# Editing a minibinder against a Treponema P-II protein

An arginine at the end of a helix, just past two lysines, marks this site on nitrogen regulatory protein P-II from Treponema. It offers a binder both a charged tip and a long hydrocarbon stem.

The target sequence: MFRAEIIANNSVQDDIIEVLEENIPGILYTIQPLAHGRGGNDYKLGSGTWPETNFILVSYIDDEDKDSVRAIIAAVKKRFPDEGIKLFFVRAED

The starting 64-residue minibinder: EEIEFVDDDDDEYEVDAVVIEKTGDKYYVFVFFKKSGLEVALAKADNLEDAEELAREIIENFNQ

Computed backbone of the complex, before any changes:
Amino acid sequence: MFRAEIIANNSVQDDIIEVLEENIPGILYTIQPLAHGRGGNDYKLGSGTWPETNFILVSYIDDEDKDSVRAIIAAVKKRFPDEGIKLFFVRAED
Amino acid sequence: EEIEFVDDDDDEYEVDAVVIEKTGDKYYVFVFFKKSGLEVALAKADNLEDAEELAREIIENFNQ
Repeated sequence: MFRAEIIANNSVQDDIIEVLEENIPGILYTIQPLAHGRGGNDYKLGSGTWPETNFILVSYIDDEDKDSVRAIIAAVKKRFPDEGIKLFFVRAED
Repeated sequence: EEIEFVDDDDDEYEVDAVVIEKTGDKYYVFVFFKKSGLEVALAKADNLEDAEELAREIIENFNQ
């Protein structure tokens, strides 16, 4: 099996989830909430006035779904070509 | 166990077509990839006009 890891701006979170669920019915995932950092100029807070944060979606998928997830993210990148969407696979064994 | 990182490469995901299909009361925008033959339901809309707009935007992004 693979752990699929998707890292992107919160602005596309709902879009990514919708496409994943539509194409892989019953897909299970966990979303890590924004990690806030306060370091002068380098970190953004997910509250108050600063604008954006990233999320991390983690899903453990069967080997047969790996190509589907790659295609899904590639399609999302075509829809949002200026968004920084990253996909990583880690091989996992249960 | 060993960790493998697989980044997307652009050549494998060249788009063959963008197709709108009505299923039920929704209009789905599909993207078809040439080499893999995979298809992805990328978006859905409540009416054809919105689906066509989404498809047009996606097609324009391919041509950039």

Every structure and effect described here is a prediction, and binding has not been measured. Edits are always to the binder, and each design is compared with the current lead, the best so far.

Design 1. Y13->F + A41->R changes a loop tyrosine lying on target R70, A71 and A74, and a strand alanine whose backbone hydrogen-bonds to target N23. Predicted binding is unchanged, so neither edit stays. F13 keeps the same neighbours, suggesting the hydroxyl is dispensable, while R41 gains a salt bridge to target E22.

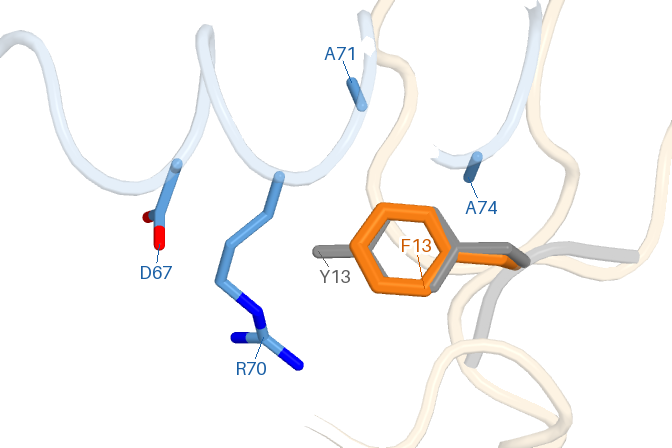
Y13->F beside target R70, A71 and A74, with the old side chain gray, the new one orange and target residues blue. Each close-up shows one of several predicted models, with close polar atoms joined by dashes; the text goes by what most predictions agree on, which may be fewer bonds.

Design 2. E12->S + E39->A removes two acids that only graze target R70 and N23, respectively. The modelled interface holds level, and the current lead stands. Neither replacement makes firm contact, so there was probably little to lose.

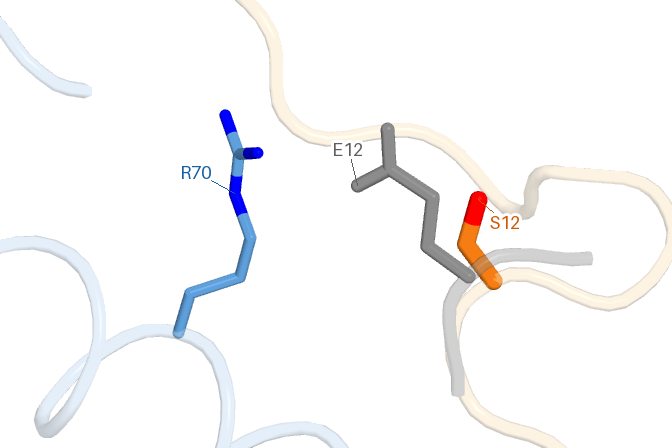
E12->S near target R70.

Design 3. F5->D + D8->A + E57->R replaces a loop ring on target F88, a loop acid paired with target K77, and a helix residue without steady contact. This is expected to be a stronger binder and becomes the current lead. D5 forms salt bridges with target K77 and K86 and hydrogen-bonds to the backbone of L87. A8 rests on target A74 and K77, while R57 stays free. Better placement of negative charge may explain the gain, though no edit is isolated.

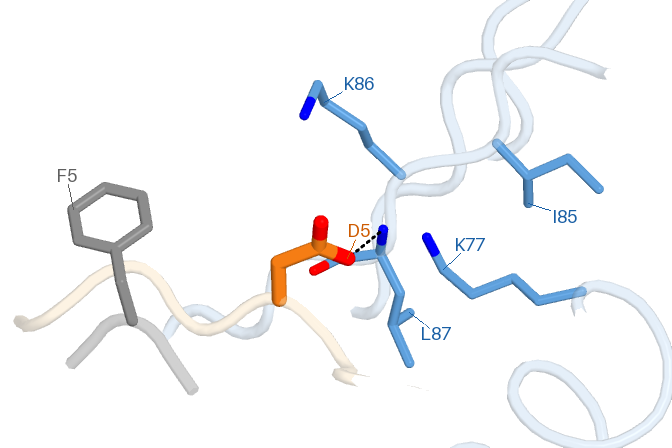
F5->D with target K77, K86 and L87, the old binder overlaid on the new pose.

Design 4. D5->F + Y13->R changes that aspartate and the tyrosine on target R70 and A74. Predicted binding is much weaker. The pose shifts, F5 returns to target F88, and R13 finds no steady partner. Lost salt bridges and a positive charge facing a basic helix are both plausible causes.

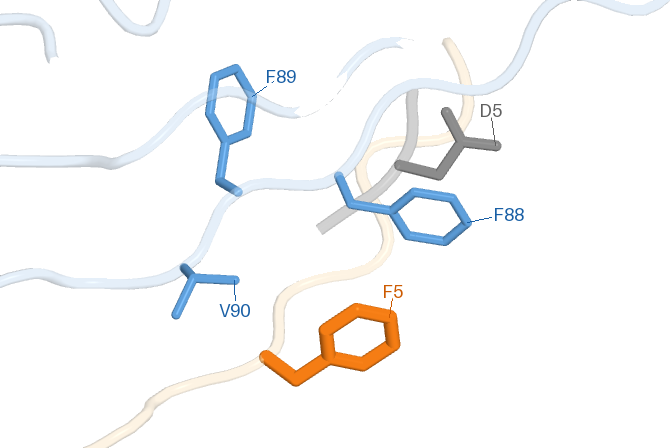
D5->F with target F88, F89 and V90, the old binder overlaid on the new pose.

Design 5. E2->D + I3->V + L42->F alters two loop residues by target F89 and F88, and a strand leucine against target A75, V76 and R79. The modelled interface deteriorates sharply, leaving no reliable pose. Phenylalanine may be too bulky here, but there are no contacts to confirm it.

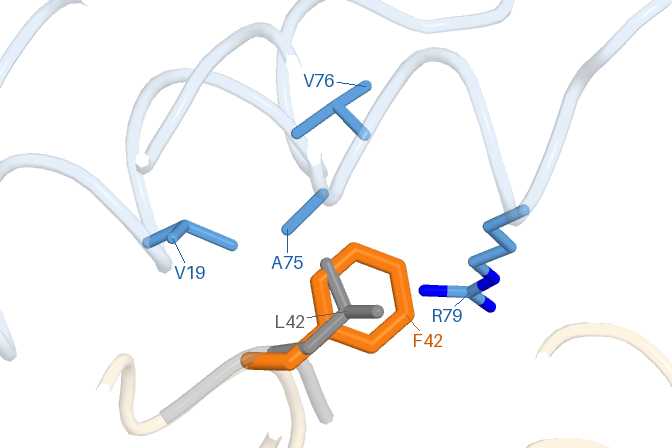
L42->F with target V19, A75, V76 and R79.

Design 6. E4->D + Y13->F shortens an acid that skims the target strand around F88 and edits the tyrosine hydrogen-bonded to target R70. The pair is expected to help and is kept. D4 takes over the salt bridge to target K77, D5 turns to target R70, and F13 stays on the helix. Since F13 brought no evident gain in design 1, the rearranged acids are the likelier cause.

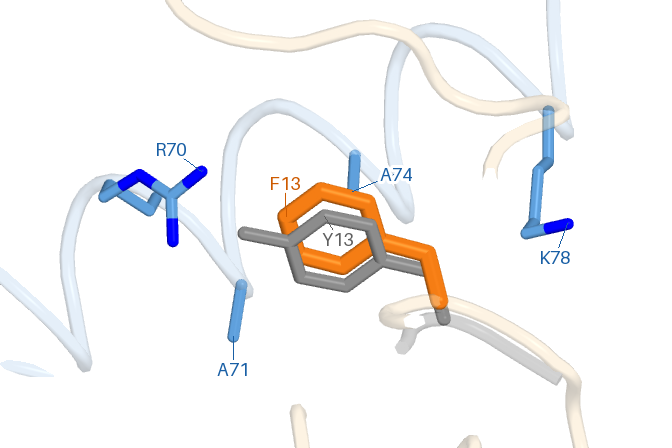
Y13->F with target R70, A74 and K78.

Design 7. A8->F + A41->L enlarges two alanines, one touching target K77 and K78, the other target N23. Predicted binding is weaker. F8 spreads across target I73, A74, K77 and L87, and L41 reaches target E22, but binder D4 loses its hold on target K77, K86 and L87. The extra bulk may displace the acidic loop.

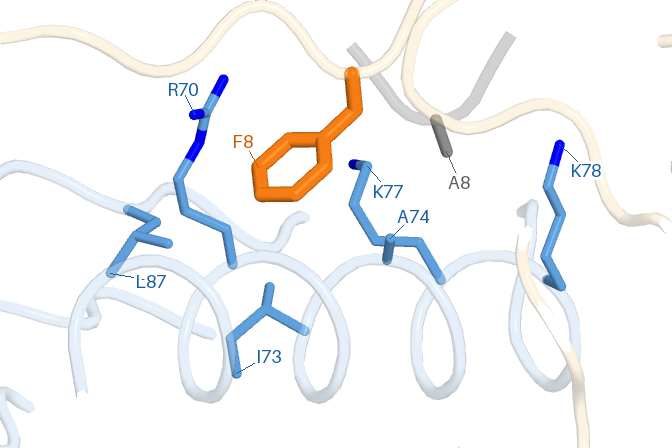
A8->F among target I73, A74, K77 and L87.

Design 8. L42->V + K44->R trims the leucine on target A75, V76 and R79 and swaps a lysine paired with target E22. The modelled interface is about as good as before, and neither edit is kept. V42 retains its partners while R44 pairs with target E18, apparently an even trade.

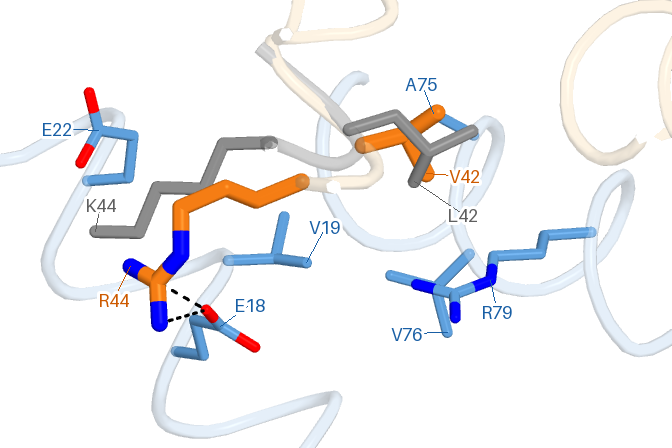
L42->V + K44->R with target E18, E22, A75, V76 and R79.

Design 9. E2->Q + D4->E + F13->E changes a residue brushing target F88, the acid paired with target K77, and the ring on target R70 and A74. This is expected to be a much weaker binder. The pose moves, and none of the new residues makes firm contact. Glutamate probably cannot replace the ring's nonpolar surface, though the edit at position 4 may also contribute.

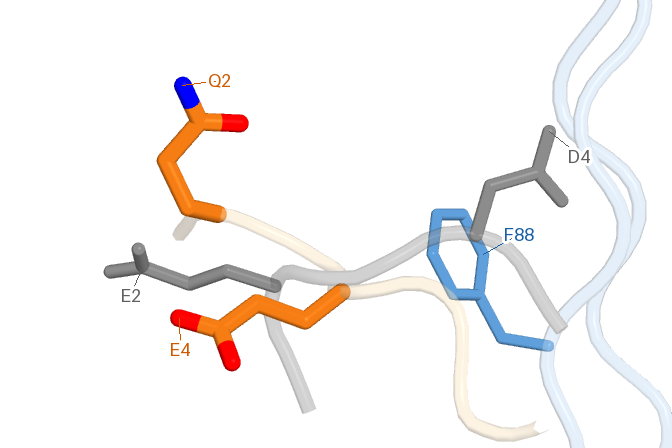
D4->E + E2->Q with target F88, the old binder overlaid on the new pose.

Design 10. D5->F + E12->Q removes both acids paired with target R70. The edits are expected to hurt badly. F5 settles on target F88, Q12 hardly reaches R70, and binder D4 loses its salt bridge to target K77. As in design 4, a ring seems a poor substitute for the aspartate's polar network.

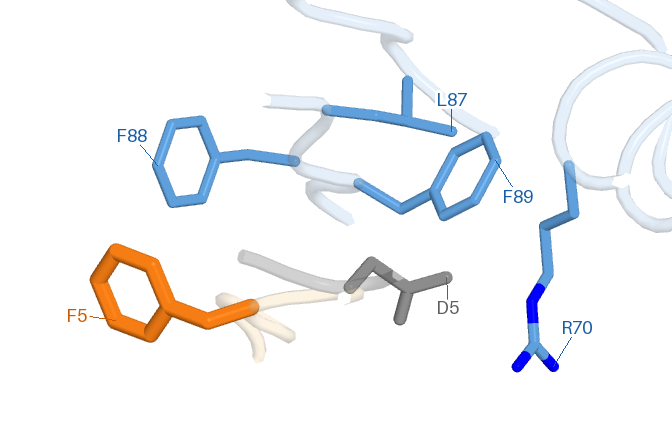
D5->F with target R70, L87, F88 and F89.

Design 11. L38->I + I58->V reshapes a strand residue on target D67 and A71 and a helix residue on target R79. The modelled interface improves, making this the current lead. Both keep their partners, while binder A8 adds packing on target A74 and K78, and binder D9 pairs with that lysine. The contacts at the edited positions do not explain the gain.

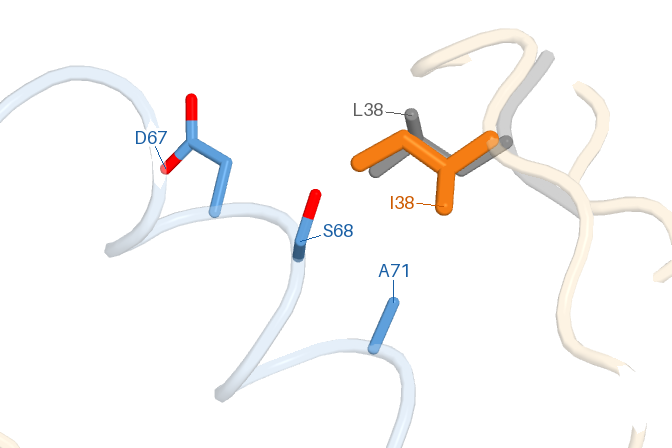
L38->I beside target D67, S68 and A71.

Design 12. D9->S + L42->D replaces that new partner of target K78 and the leucine on target A75, V76 and R79. Predicted binding is far weaker, and no dependable pose emerges. Burying a charge against nonpolar side chains is the likely cost, even with an arginine nearby.

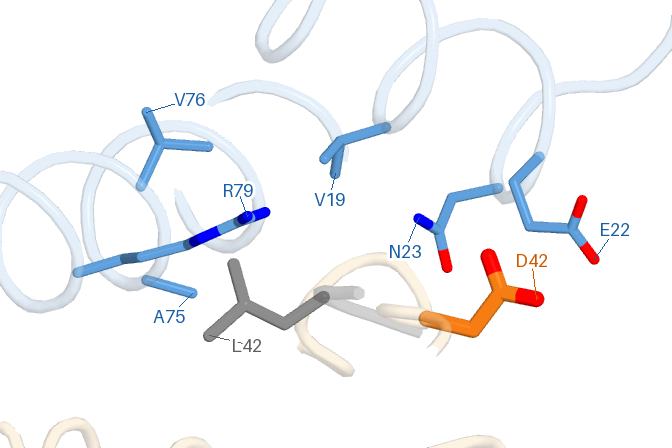
L42->D overlaid on the earlier pose, with target V19, A75, V76 and R79.

Design 13. E1->S + L42->V changes the unengaged first residue and the same leucine. Predicted binding is stronger, and both edits carry forward. S1 grazes target V90, V42 keeps the leucine's contacts, and binder Y28, A43 and K44 gain packing on target E22, R79 and E18, respectively. Valine may let the sheet settle closer, but it gave no gain in design 8, so context seems to matter.

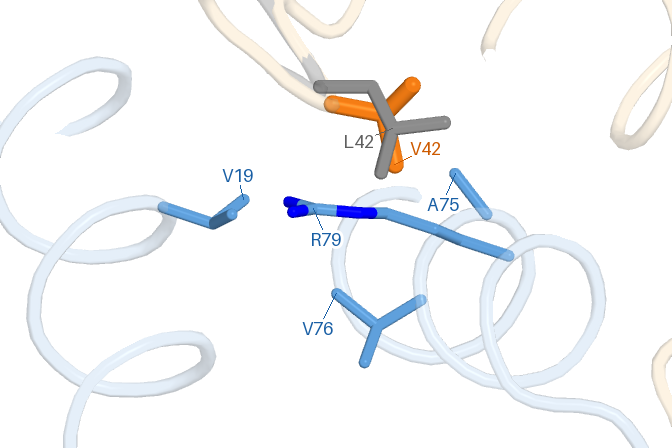
L42->V with target V19, A75, V76 and R79.

Design 14. E2->P + E12->Y + A43->N alters a residue skimming target F89, an acid paired with target R70, and the alanine on target R79. The modelled interface deteriorates severely, and the binder cannot be placed with confidence. A lost salt bridge or crowding at position 43 could be responsible.

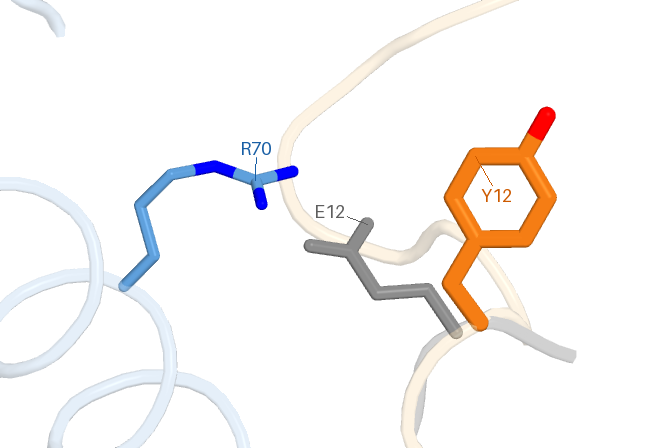
E12->Y overlaid on the earlier pose, near target R70.

Design 15. V6->E + E12->Y + F62->Q replaces a loop valine on target R70, A74 and L87, the same acid, and a helix ring on target A75 and K78. The set is expected to hurt greatly. E6 makes only glancing contact, Y12 hydrogen-bonds to target D67, and Q62 has just a backbone bond to target K78. Binder A8 and D9 also lose contacts, suggesting a loosened loop.

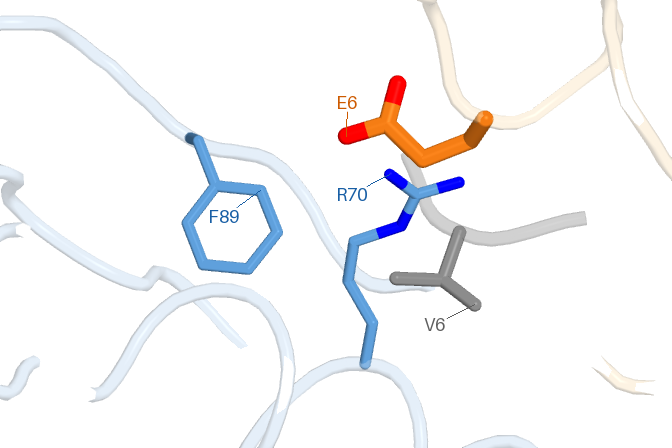
V6->E with target R70 and F89, the old binder overlaid on the new pose.

Design 16. L54->I + F62->R edits a helix leucine that scarcely reaches target R79, and the ring on target A75 and K78. Predicted binding is much the same, so the current lead stays. I54 rests against target R79, and R62 makes a backbone hydrogen bond to target K78. New contacts may offset the lost ring.

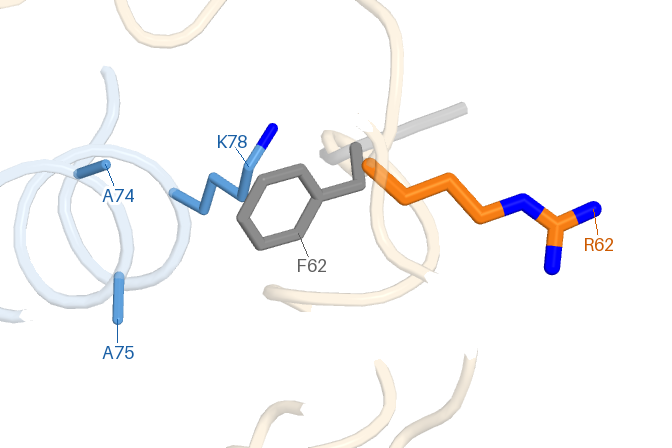
F62->R with target A74, A75 and K78.

Design 17. D9->G + F62->R removes the acid paired with target K78, along with the same ring. The modelled interface neither improves nor deteriorates, and the edits are dropped. G9 has no steady contact, but binder A8, F13 and R62 make backbone hydrogen bonds to target K78, which perhaps compensate.

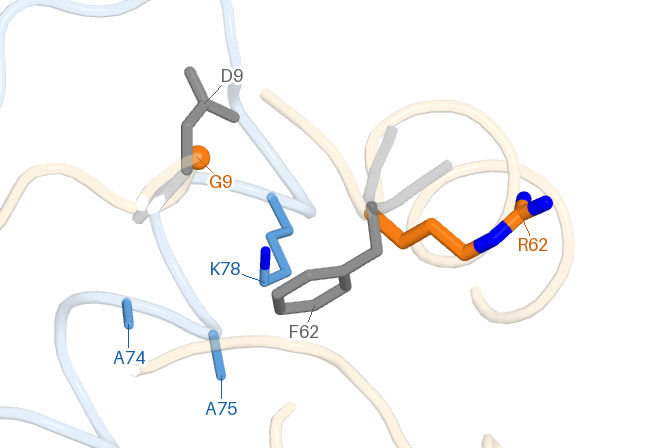
F62->R + D9->G with target A74, A75 and K78.

Design 18. R57->M + F62->Y changes a helix arginine without a steady partner and, again, the ring on target A75 and K78. This is expected to be a far weaker binder. Both new residues merely brush the target, and binder A8 and D9 lose contacts with its helix. Because arginine is tolerated at 62, lost ring packing alone seems insufficient. An awkward hydroxyl or the methionine may be responsible.

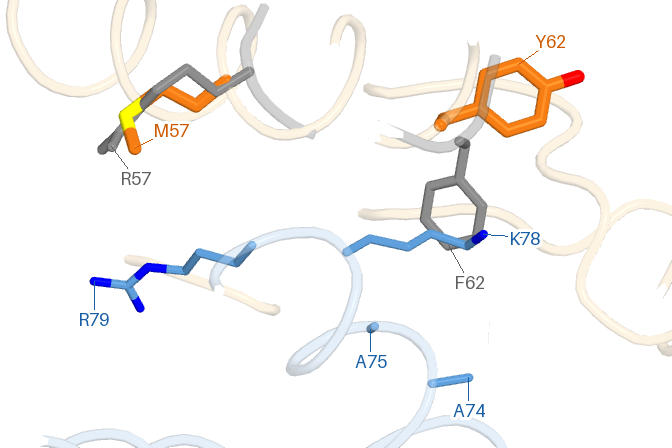
F62->Y + R57->M with target A75, K78 and R79.

The best overall is design 13, with a confidently modelled interface and much stronger predicted binding than the start. It carries E1->S + E4->D + F5->D + D8->A + Y13->F + L38->I + L42->V + E57->R + I58->V.

Its sequence: SEIDDVDADDDEFEVDAVVIEKTGDKYYVFVFFKKSGIEVAVAKADNLEDAEELARRVIENFNQ

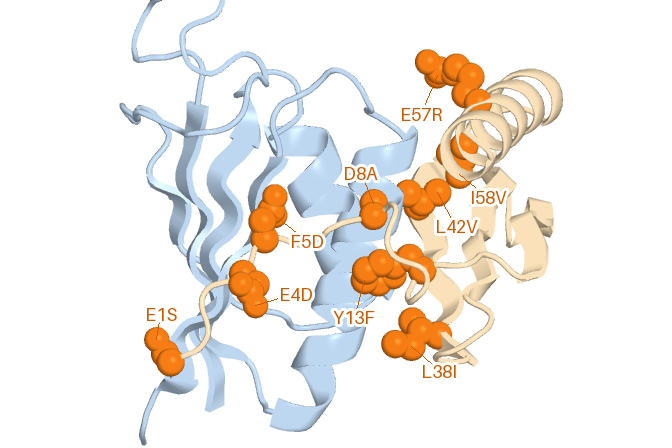
The final complex, with the target pale blue, the binder pale orange and side chains that differ from the start as orange spheres.

The predictions favor an acidic loop beside a compact nonpolar face. In the loop, binder D5 pairs with target K77 and K86, and binder E12 with target R70. Binder V6, a small A8 and an aromatic F13 cover the area around target A74. On the strand, binder I38, V40 and V42 lay branched aliphatic side chains along the target helix from D67 to R79, where binder A43 and V58 join them.

Positions 9 and 62 allow some substitution, although designs with glutamine or tyrosine at 62 fare poorly. With the caution that every edit came in combination, the predictions argue against a ring at 5 or 8, a charge at 6 or 13, tyrosine at 12, and either a ring or an acid at 42.